# A nanobody interface on propanediol dehydratase subunit PduE

The target is PduE, the small subunit of propanediol dehydratase from Chloroflexota: MKDERWTDDFQISSATLCRQADAAREAGFTQLAENLRRAAELTAVPKEELLRIYEALRPGRSTQAELLAIADKLERDYGARQTAAFIREAAAEYARRRLFRPE

The starting binder is a nanobody: EVKLVESGGGLVQPGGSLRLSCAASGSIFSLYLVGWYRQTPGKQRDLVADIFFFGIIKYGDSVKGRFTISRDNTKNTVYLQMNSLKPEDTAVYYCYGASIPSPDYWGQGTQVTVSS

In silico complex, binder last:
């Protein structure tokens, strides 16, 4: 009776990550807690899409418009507000440091 | 600010094993990406393995199945277990990390030499 009776193991994994995030914050690991909350938001995202987002975040791999479109899609399609904010922060830094792909 | 320091390099015979360590001076959880690159003289750095967020792992094609990346949260350390080493694995191995605002932290490198 591991978990075959539950209709959505995916939601259980998200809830577990949020509980781990709360425990990490209580223990003073704020950055771990933030990373765990973002991971919880991404449990519904297909792995291939996550790998594309990861590659887009490397310096020189995307334009600003491409990163902002990724953030918008994550928020719109997955409710991934904290991950979207993280990516928008990255896009602002990339603009300041000139880390985008030349157009 | 995060500083990355590698250790565990050395000389090993073909077929042997080594474990590299990367210790972070700050929290490794400030990095959305942490892992390993390697470089031979005159060539660009090649991806060996990295961890994105909490378990998305990517391996270079030439090391898949032989190398394993892992993270020890209690020691603030990332490891690279290298098994079945071959002479072509000879390189300087660099720990690498990325954060916001600094997407390119690099260690100083540790030499791995696989020689009969």
């Amino acid at each position: 009776m591991k978990d075959e009776r539950w209709t959505d193991d995916f939601q259980i994994s998200s809830a577990t990550l949020c509980r781990q995030a709360d425990a990490a914050r209580e223990a003073g690991f704020t950055q771990l807690a933030e990373n765990l909350r973002r991971a919880a938001e991404l449990t519904a995202v297909p792995k291939e899409e996550l790998l594309r987002i990861y590659e887009a975040l490397r310096p020189g791999r995307s334009t600003q418009a491409e990163l902002l479109a990724i953030a918008d899609k994550l928020e719109r399609d997955y409710g991934a507000r904290q991950t979207a904010a993280f990516i928008r922060e990255a896009a602002a830094e990339y603009a300041r440091r000139r880390l985008f792909r030349p157009e | 600010e995060v500083k990355l320091v590698e250790s565990g390099g050395g000389l090993v015979q073909p077929g042997g094993s080594l474990r590299l360590s990367c210790a972070a001076s700050g929290s490794i959880f400030s990095l959305y990406l942490v892992g390993w690159y390697r470089q031979t003289p005159g060539k660009q750095r090649d991806l060996v393995a990295d961890i994105f967020f909490f378990g998305i792992i990517k391996y270079g094609d030439s090391v898949k199945g032989r190398f394993t990346i892992s993270r020890d949260n209690t020691k603030n350390t990332v490891y690279l277990q290298m098994n079945s080493l071959k002479p072509e694995d000879t390189a300087v191995y660099y720990c690498y990390g990325a954060s916001i605002p600094s997407p390119d932290y690099w260690g100083q490198g540790t030499q791995v030499t696989v020689s009969s």

The site is largely helical, mixing hydrophobic side chains with charged ones, and all three binder loops, CDR1 to CDR3, reach it. Structures and binding outcomes alike are computed, not measured. Numbering is sequential along each chain, and mutations always refer to the binder.

## CDR1 and its neighbouring loops

The first trial, Leu31Tyr, replaces a leucine that only grazes the target's Asn35. The complex is predicted to form less readily. The variant has no reliable pose, and so marginal a contact does not explain the loss.

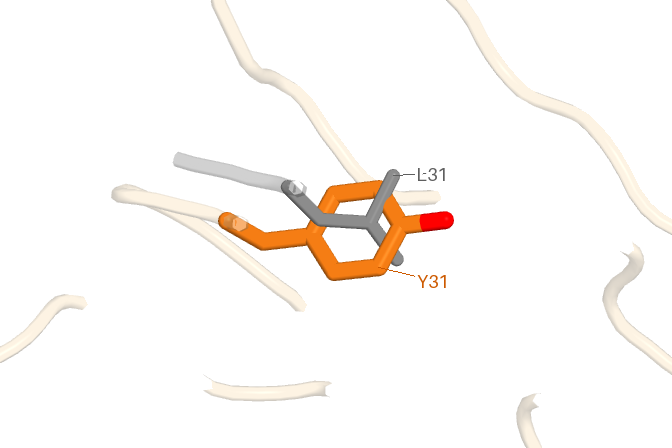
Leu31Tyr, with the old side chain gray and the new one orange; target residues, blue elsewhere, are too distant to appear. Throughout, dashed lines are the polar contacts of just the one model drawn; the text counts only contacts that most of the models share.

Next is Ser27Arg/Tyr32Asn/Phe54Asn/Pro101Val. Ser27 brushes the target's Gln31, while Tyr32 packs against its Leu57 and Phe86 and hydrogen-bonds to its Tyr94 and Leu57 backbone. Phe54 covers target Leu32, Asn35 and Leu36; Pro101 meets target Glu93 and Arg97. The modelled binder holds the target less firmly, with placement uncertain. Losing two aromatic rings may cost packing.

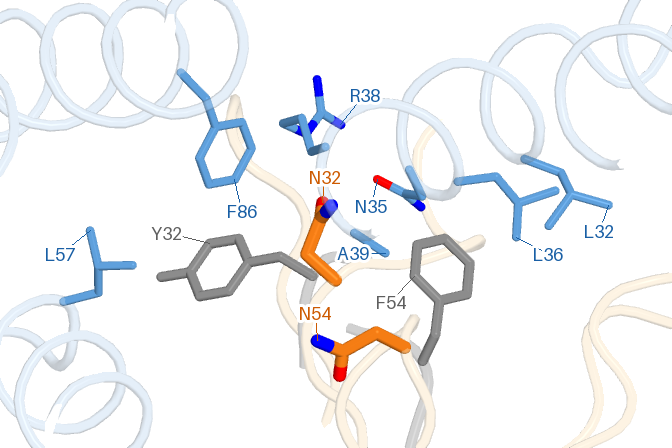
Phe54Asn and Tyr32Asn, overlaid on the earlier pose, near target Leu32, Asn35, Leu57 and Phe86.

Phe29Ser removes a ring resting on the target's Gln31 and Leu32, at a position whose backbone hydrogen-bonds to target Asn35. Predicted binding is looser, and no dependable pose emerges. In this background, the ring may help anchor CDR1.

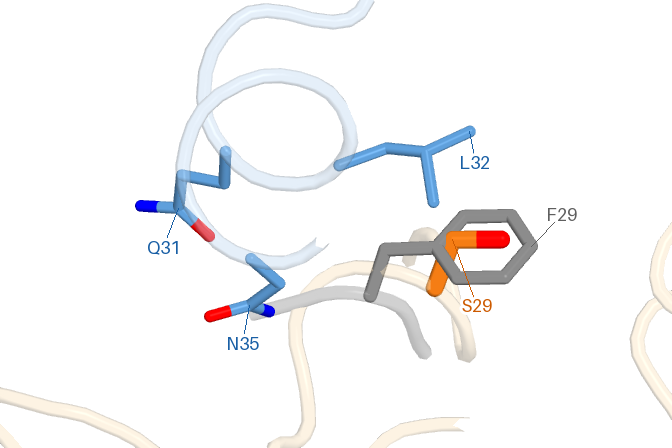
Phe29Ser beside target Gln31, Leu32 and Asn35.

Asp50Ser/Phe54Leu/Ile100His/Pro101Ile revisits two positions and adds two. Asp50 bonds to the target's Tyr54 and Arg58, and Ile100 lies against its Phe86, Glu89 and Ala90. The binder is now expected to bind less readily. Its pose is unresolved; losing Asp50's salt bridge is one possible cause among several.

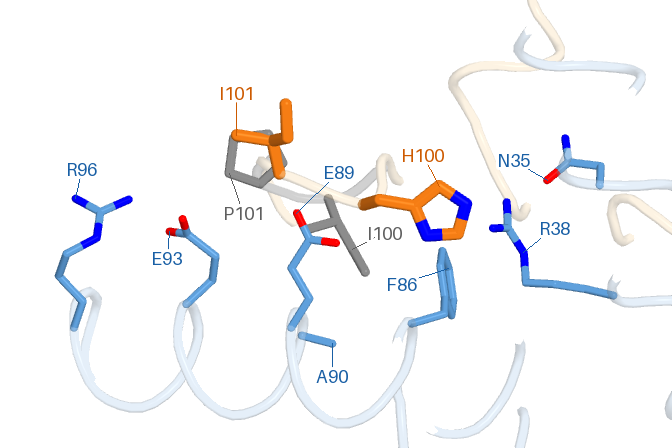
Ile100His and Pro101Ile, overlaid on the earlier pose, near target Phe86, Glu89, Ala90 and Glu93.

In Ser27Ile/Phe52Gly/Tyr96Ala/Pro101Val, the newly tested residues are Phe52, which lies on the target's Tyr54 and Leu57, and Tyr96, which skims its Arg58. There is reason to expect weaker binding. New contacts cannot be assigned, but removing both rings could leave gaps.

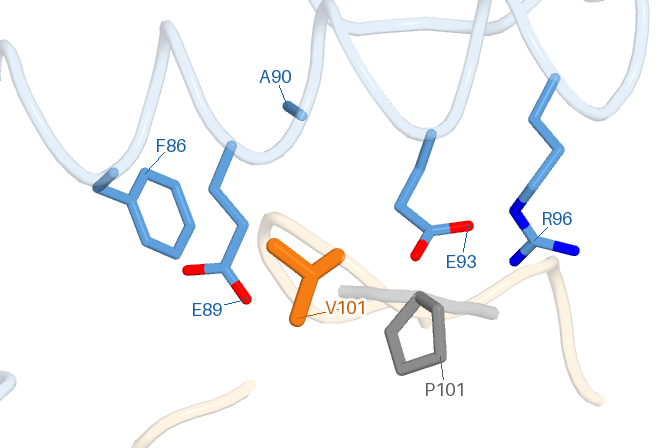
Pro101Val, overlaid on the earlier pose, near target Glu89, Ala90 and Glu93.

Ser30Thr/Leu33Trp/Phe53Tyr/Pro101Ala again alters Pro101. Ser30 grazes the target's Gln31, Leu33 rests on its Tyr54, and Phe53 meets its Leu42 and Phe86. Against the running best, the computed outcome is negative, without a trustworthy pose. Tryptophan's bulk or tyrosine's hydroxyl might fit poorly, though neither is isolated.

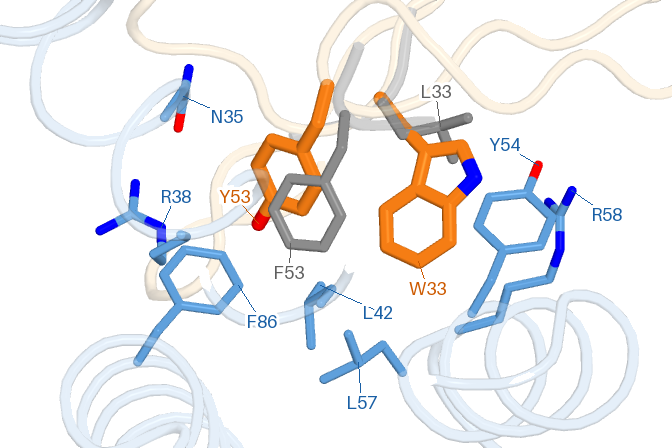
Phe53Tyr and Leu33Trp, overlaid on the earlier pose, near target Leu42, Tyr54, Leu57 and Phe86.

## Around the target's Arg58 and Arg97

Asp50Tyr replaces the carboxylate that hydrogen-bonds to the target's Tyr54 and forms a salt bridge with its Arg58. The complex is predicted to form less readily. The geometry is uncertain, but a neutral ring cannot preserve the charge pairing.

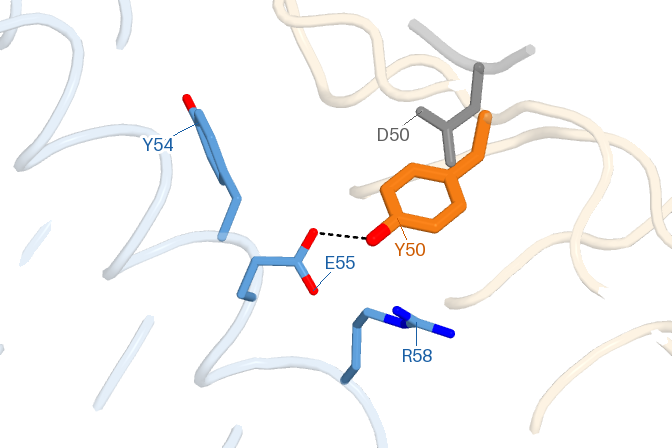
Asp50Tyr near target Tyr54, Glu55 and Arg58.

Tyr96Asp puts an acid where tyrosine lightly touches the target's Arg58. The modelled binder holds less firmly and has no settled placement. A nearby opposite charge is apparently not enough, and the contacts leave the cause open.

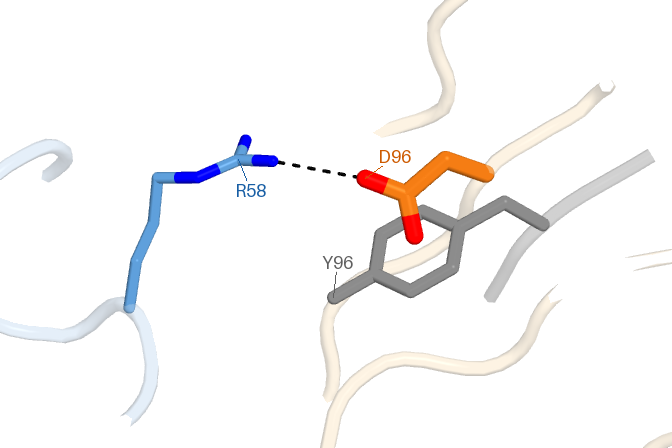
Tyr96Asp beside target Arg58.

Asp104Gly removes the side chain forming a salt bridge with the target's Arg97. Predicted binding is looser, with the pose in doubt. Lost attraction could contribute, as could glycine's flexibility in CDR3.

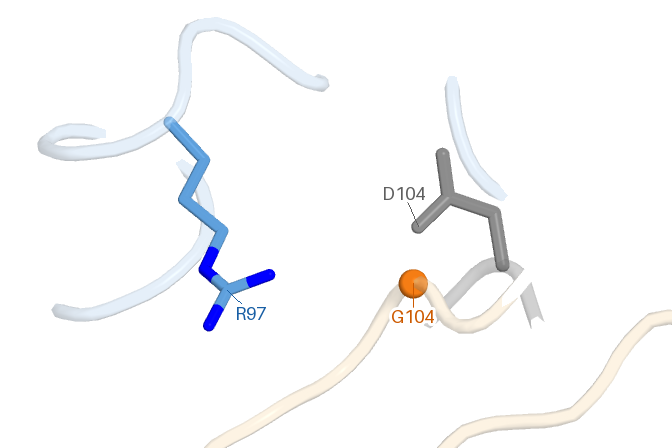
Asp104Gly beside target Arg97.

## Position 52 in CDR2

Phe52Trp enlarges the ring lying against the target's Tyr54 and Leu57. The binder is expected to bind less readily. No reliable pose shows why, though the larger ring may crowd this space.

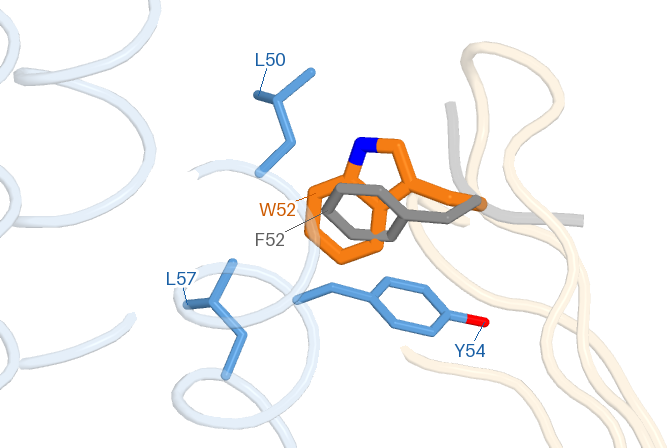
Phe52Trp near target Leu50, Tyr54 and Leu57.

Phe52Gly removes that same side chain altogether. The expectation is weaker binding, again with uncertain geometry. Glycine offers nothing to cover the target's hydrophobic surface, which may explain the result.

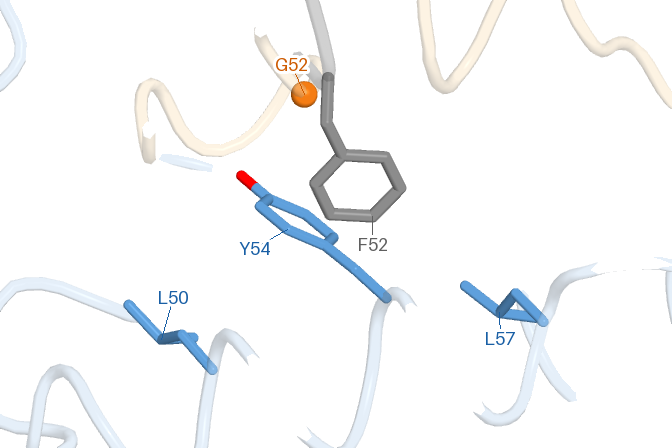
Phe52Gly near target Leu50, Tyr54 and Leu57.

Phe52Arg exchanges the ring for a long, charged chain. The computed outcome is negative, and the placement unresolved. Burying charge is usually costly; together, these trials suggest that position 52 suits a moderately sized hydrophobic residue.

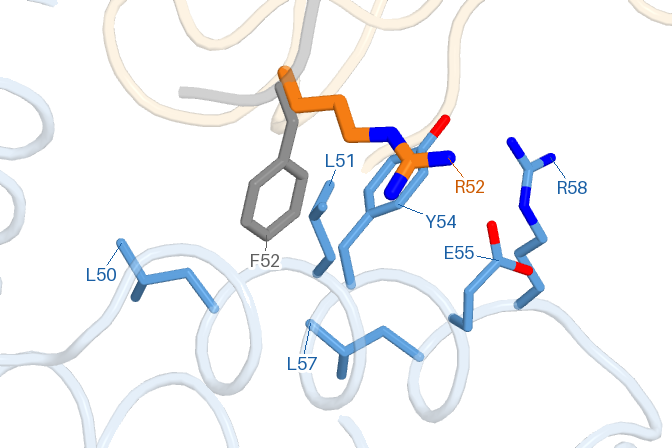
Phe52Arg, overlaid on the earlier pose, near target Tyr54, Glu55, Leu57 and Arg58.

## CDR1 and CDR3

Leu31Ile reshapes the side chain grazing the target's Asn35. The complex is predicted to form less readily, with no dependable pose. Contacts do not explain this, but with tyrosine also disfavored, leucine may support the loop's shape.

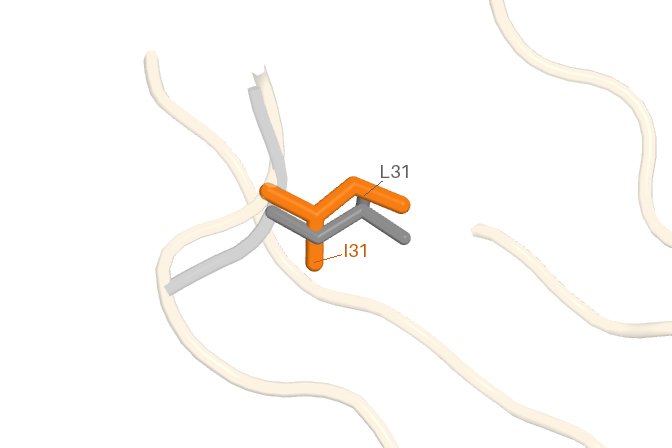
Leu31Ile, with no target residue close enough to draw.

Leu33Ile/Tyr96Phe/Ile100Leu/Pro101Leu alters residues touching the target's Tyr54, its Arg58, its Phe86 region and its Glu93, respectively. The modelled binder holds less firmly. Its pose is uncertain and no mutation is isolated, but retaining hydrophobic character evidently does not guarantee fit.

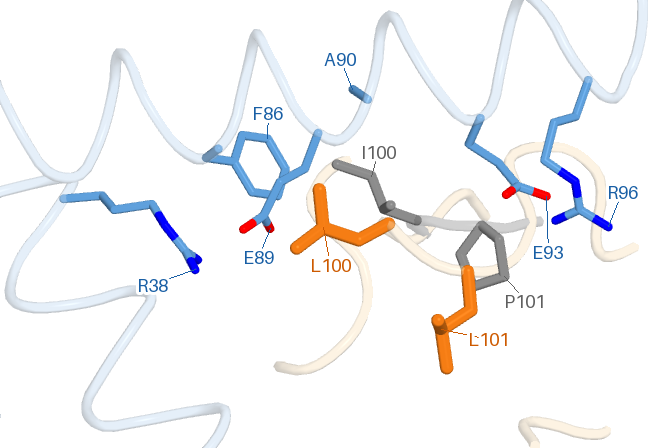
Ile100Leu and Pro101Leu near target Phe86, Glu89, Ala90 and Glu93.

Tyr32Glu/Asp50Met/Pro101Ala/Pro103Ser changes Tyr32, seated on the target's Leu57 and Phe86, and Asp50, paired with its Arg58. Pro101 touches target Glu93, and Pro103 meets target Pro59, Tyr94 and Leu99. Predicted binding is looser, without a credible pose. Charge beside hydrophobic groups, a missing salt bridge and a floppier CDR3 are all plausible causes.

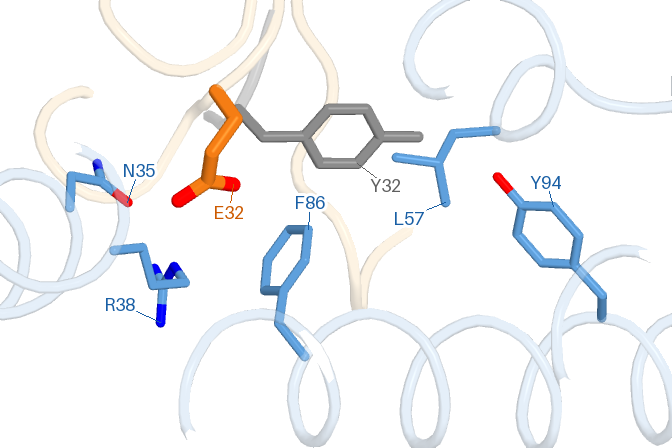
Tyr32Glu, overlaid on the earlier pose, near target Leu57, Phe86 and Tyr94.

## CDR2 and the flanking loops

Lys58Phe replaces a lysine that forms a salt bridge with the target's Glu55. The binder is expected to bind far more readily, and this becomes the running best. Phe58 packs against target Leu51, suggesting that covering hydrophobic surface is worth more here than the charge pair.

Other contacts shift too. Binder Tyr37 gains a hydrogen bond to target Tyr54, and binder Phe53 and Ile56 reach target Ala39. Binder Tyr32 loses its bond to target Tyr94, and binder Phe52 leaves target Tyr54.

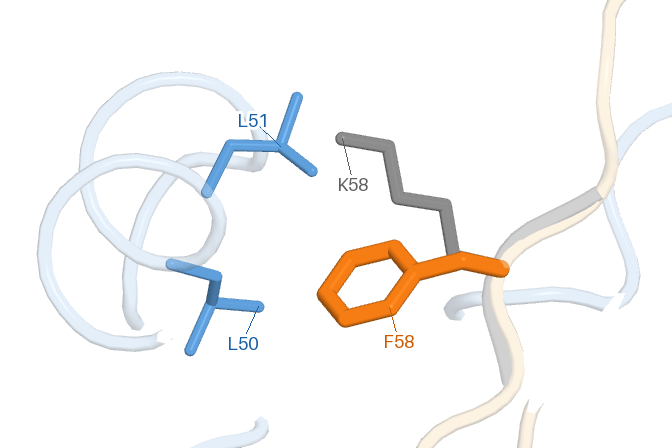
Lys58Phe near target Leu50 and Leu51, with the old binder overlaid on the new pose.

Phe29Ser/Phe52Leu/Pro101Lys/Pro103Tyr is made with Phe58 retained. Beforehand, binder Phe29 touches the target's Phe29, Gln31 and Leu32, and Phe52 its Ile53 and Leu57. Pro101's backbone bonds to target Arg97, and Pro103 rests on target Pro59 and Leu99. There is reason to expect stronger binding, and all four mutations are carried forward.

Ser29 retains contact with the target's Gln31 and Leu32, plus the backbone bond to its Asn35. Leu52 only brushes target Ala39, Leu42 and Leu57. Lys101 keeps its backbone bond and adds a salt bridge to target Glu89, while Tyr103 lies on target Leu99. Binder Leu33 and Tyr96 now pack against target Arg58, and Phe58 against target Tyr54. Tyr37's bond to target Tyr54 disappears, as does Ile100's contact with target Glu93.

The new salt bridge may help, but no mutation can be credited individually. Phe29Ser alone was unfavorable in the starting design, so its effect may depend on context, or its partners may outweigh it.

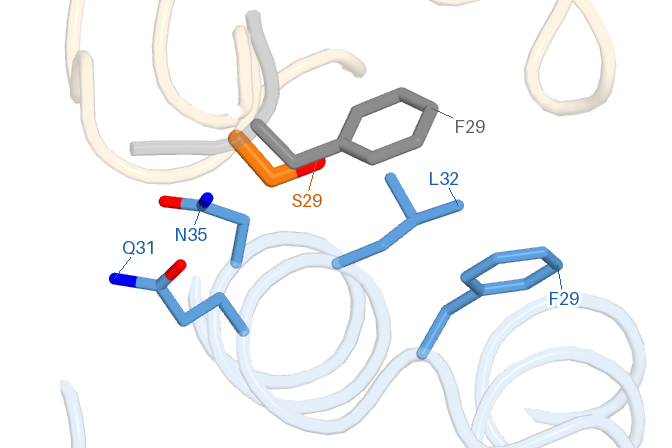
Phe29Ser near target Phe29, Gln31, Leu32 and Asn35.

## The whole interface

The best design carries Phe29Ser/Phe52Leu/Lys58Phe/Pro101Lys/Pro103Tyr and is predicted to bind far better than the start, with a confidently modelled interface: EVKLVESGGGLVQPGGSLRLSCAASGSISSLYLVGWYRQTPGKQRDLVADILFFGIIFYGDSVKGRFTISRDNTKNTVYLQMNSLKPEDTAVYYCYGASIKSYDYWGQGTQVTVSS

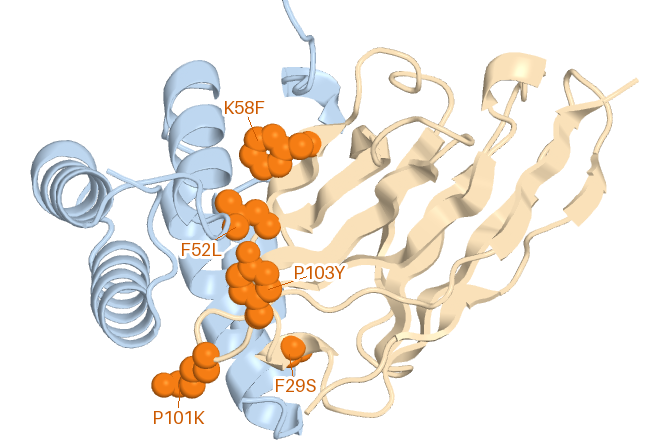
The final complex, target pale blue and binder pale orange, with side chains differing from the start as orange spheres.

The predictions most clearly favor phenylalanine at binder position 58, which ultimately covers the target's Trp6, Leu50, Leu51 and Tyr54. They also favor keeping the aromatic binder residues Tyr32, Phe53 and Phe54 against the target's Leu57, Phe86, Leu42 and Leu32, and binder Ile100 beside its Phe86 and Ala90, although these were varied only in combinations.

For polar contacts, the models favor binder Asp50 and Tyr96 at the target's Arg58, and backbone bonds to its Asn35 and Arg97. Lysine at binder position 101, facing target Glu89, has support only as part of a group.

On the binder, the predictions discourage losing the acid at 50, placing tryptophan, glycine or arginine at 52, and assuming that a lightly touching residue such as Leu31 is free to change. They also favor retaining Asp104, though its salt bridge is absent from the final model.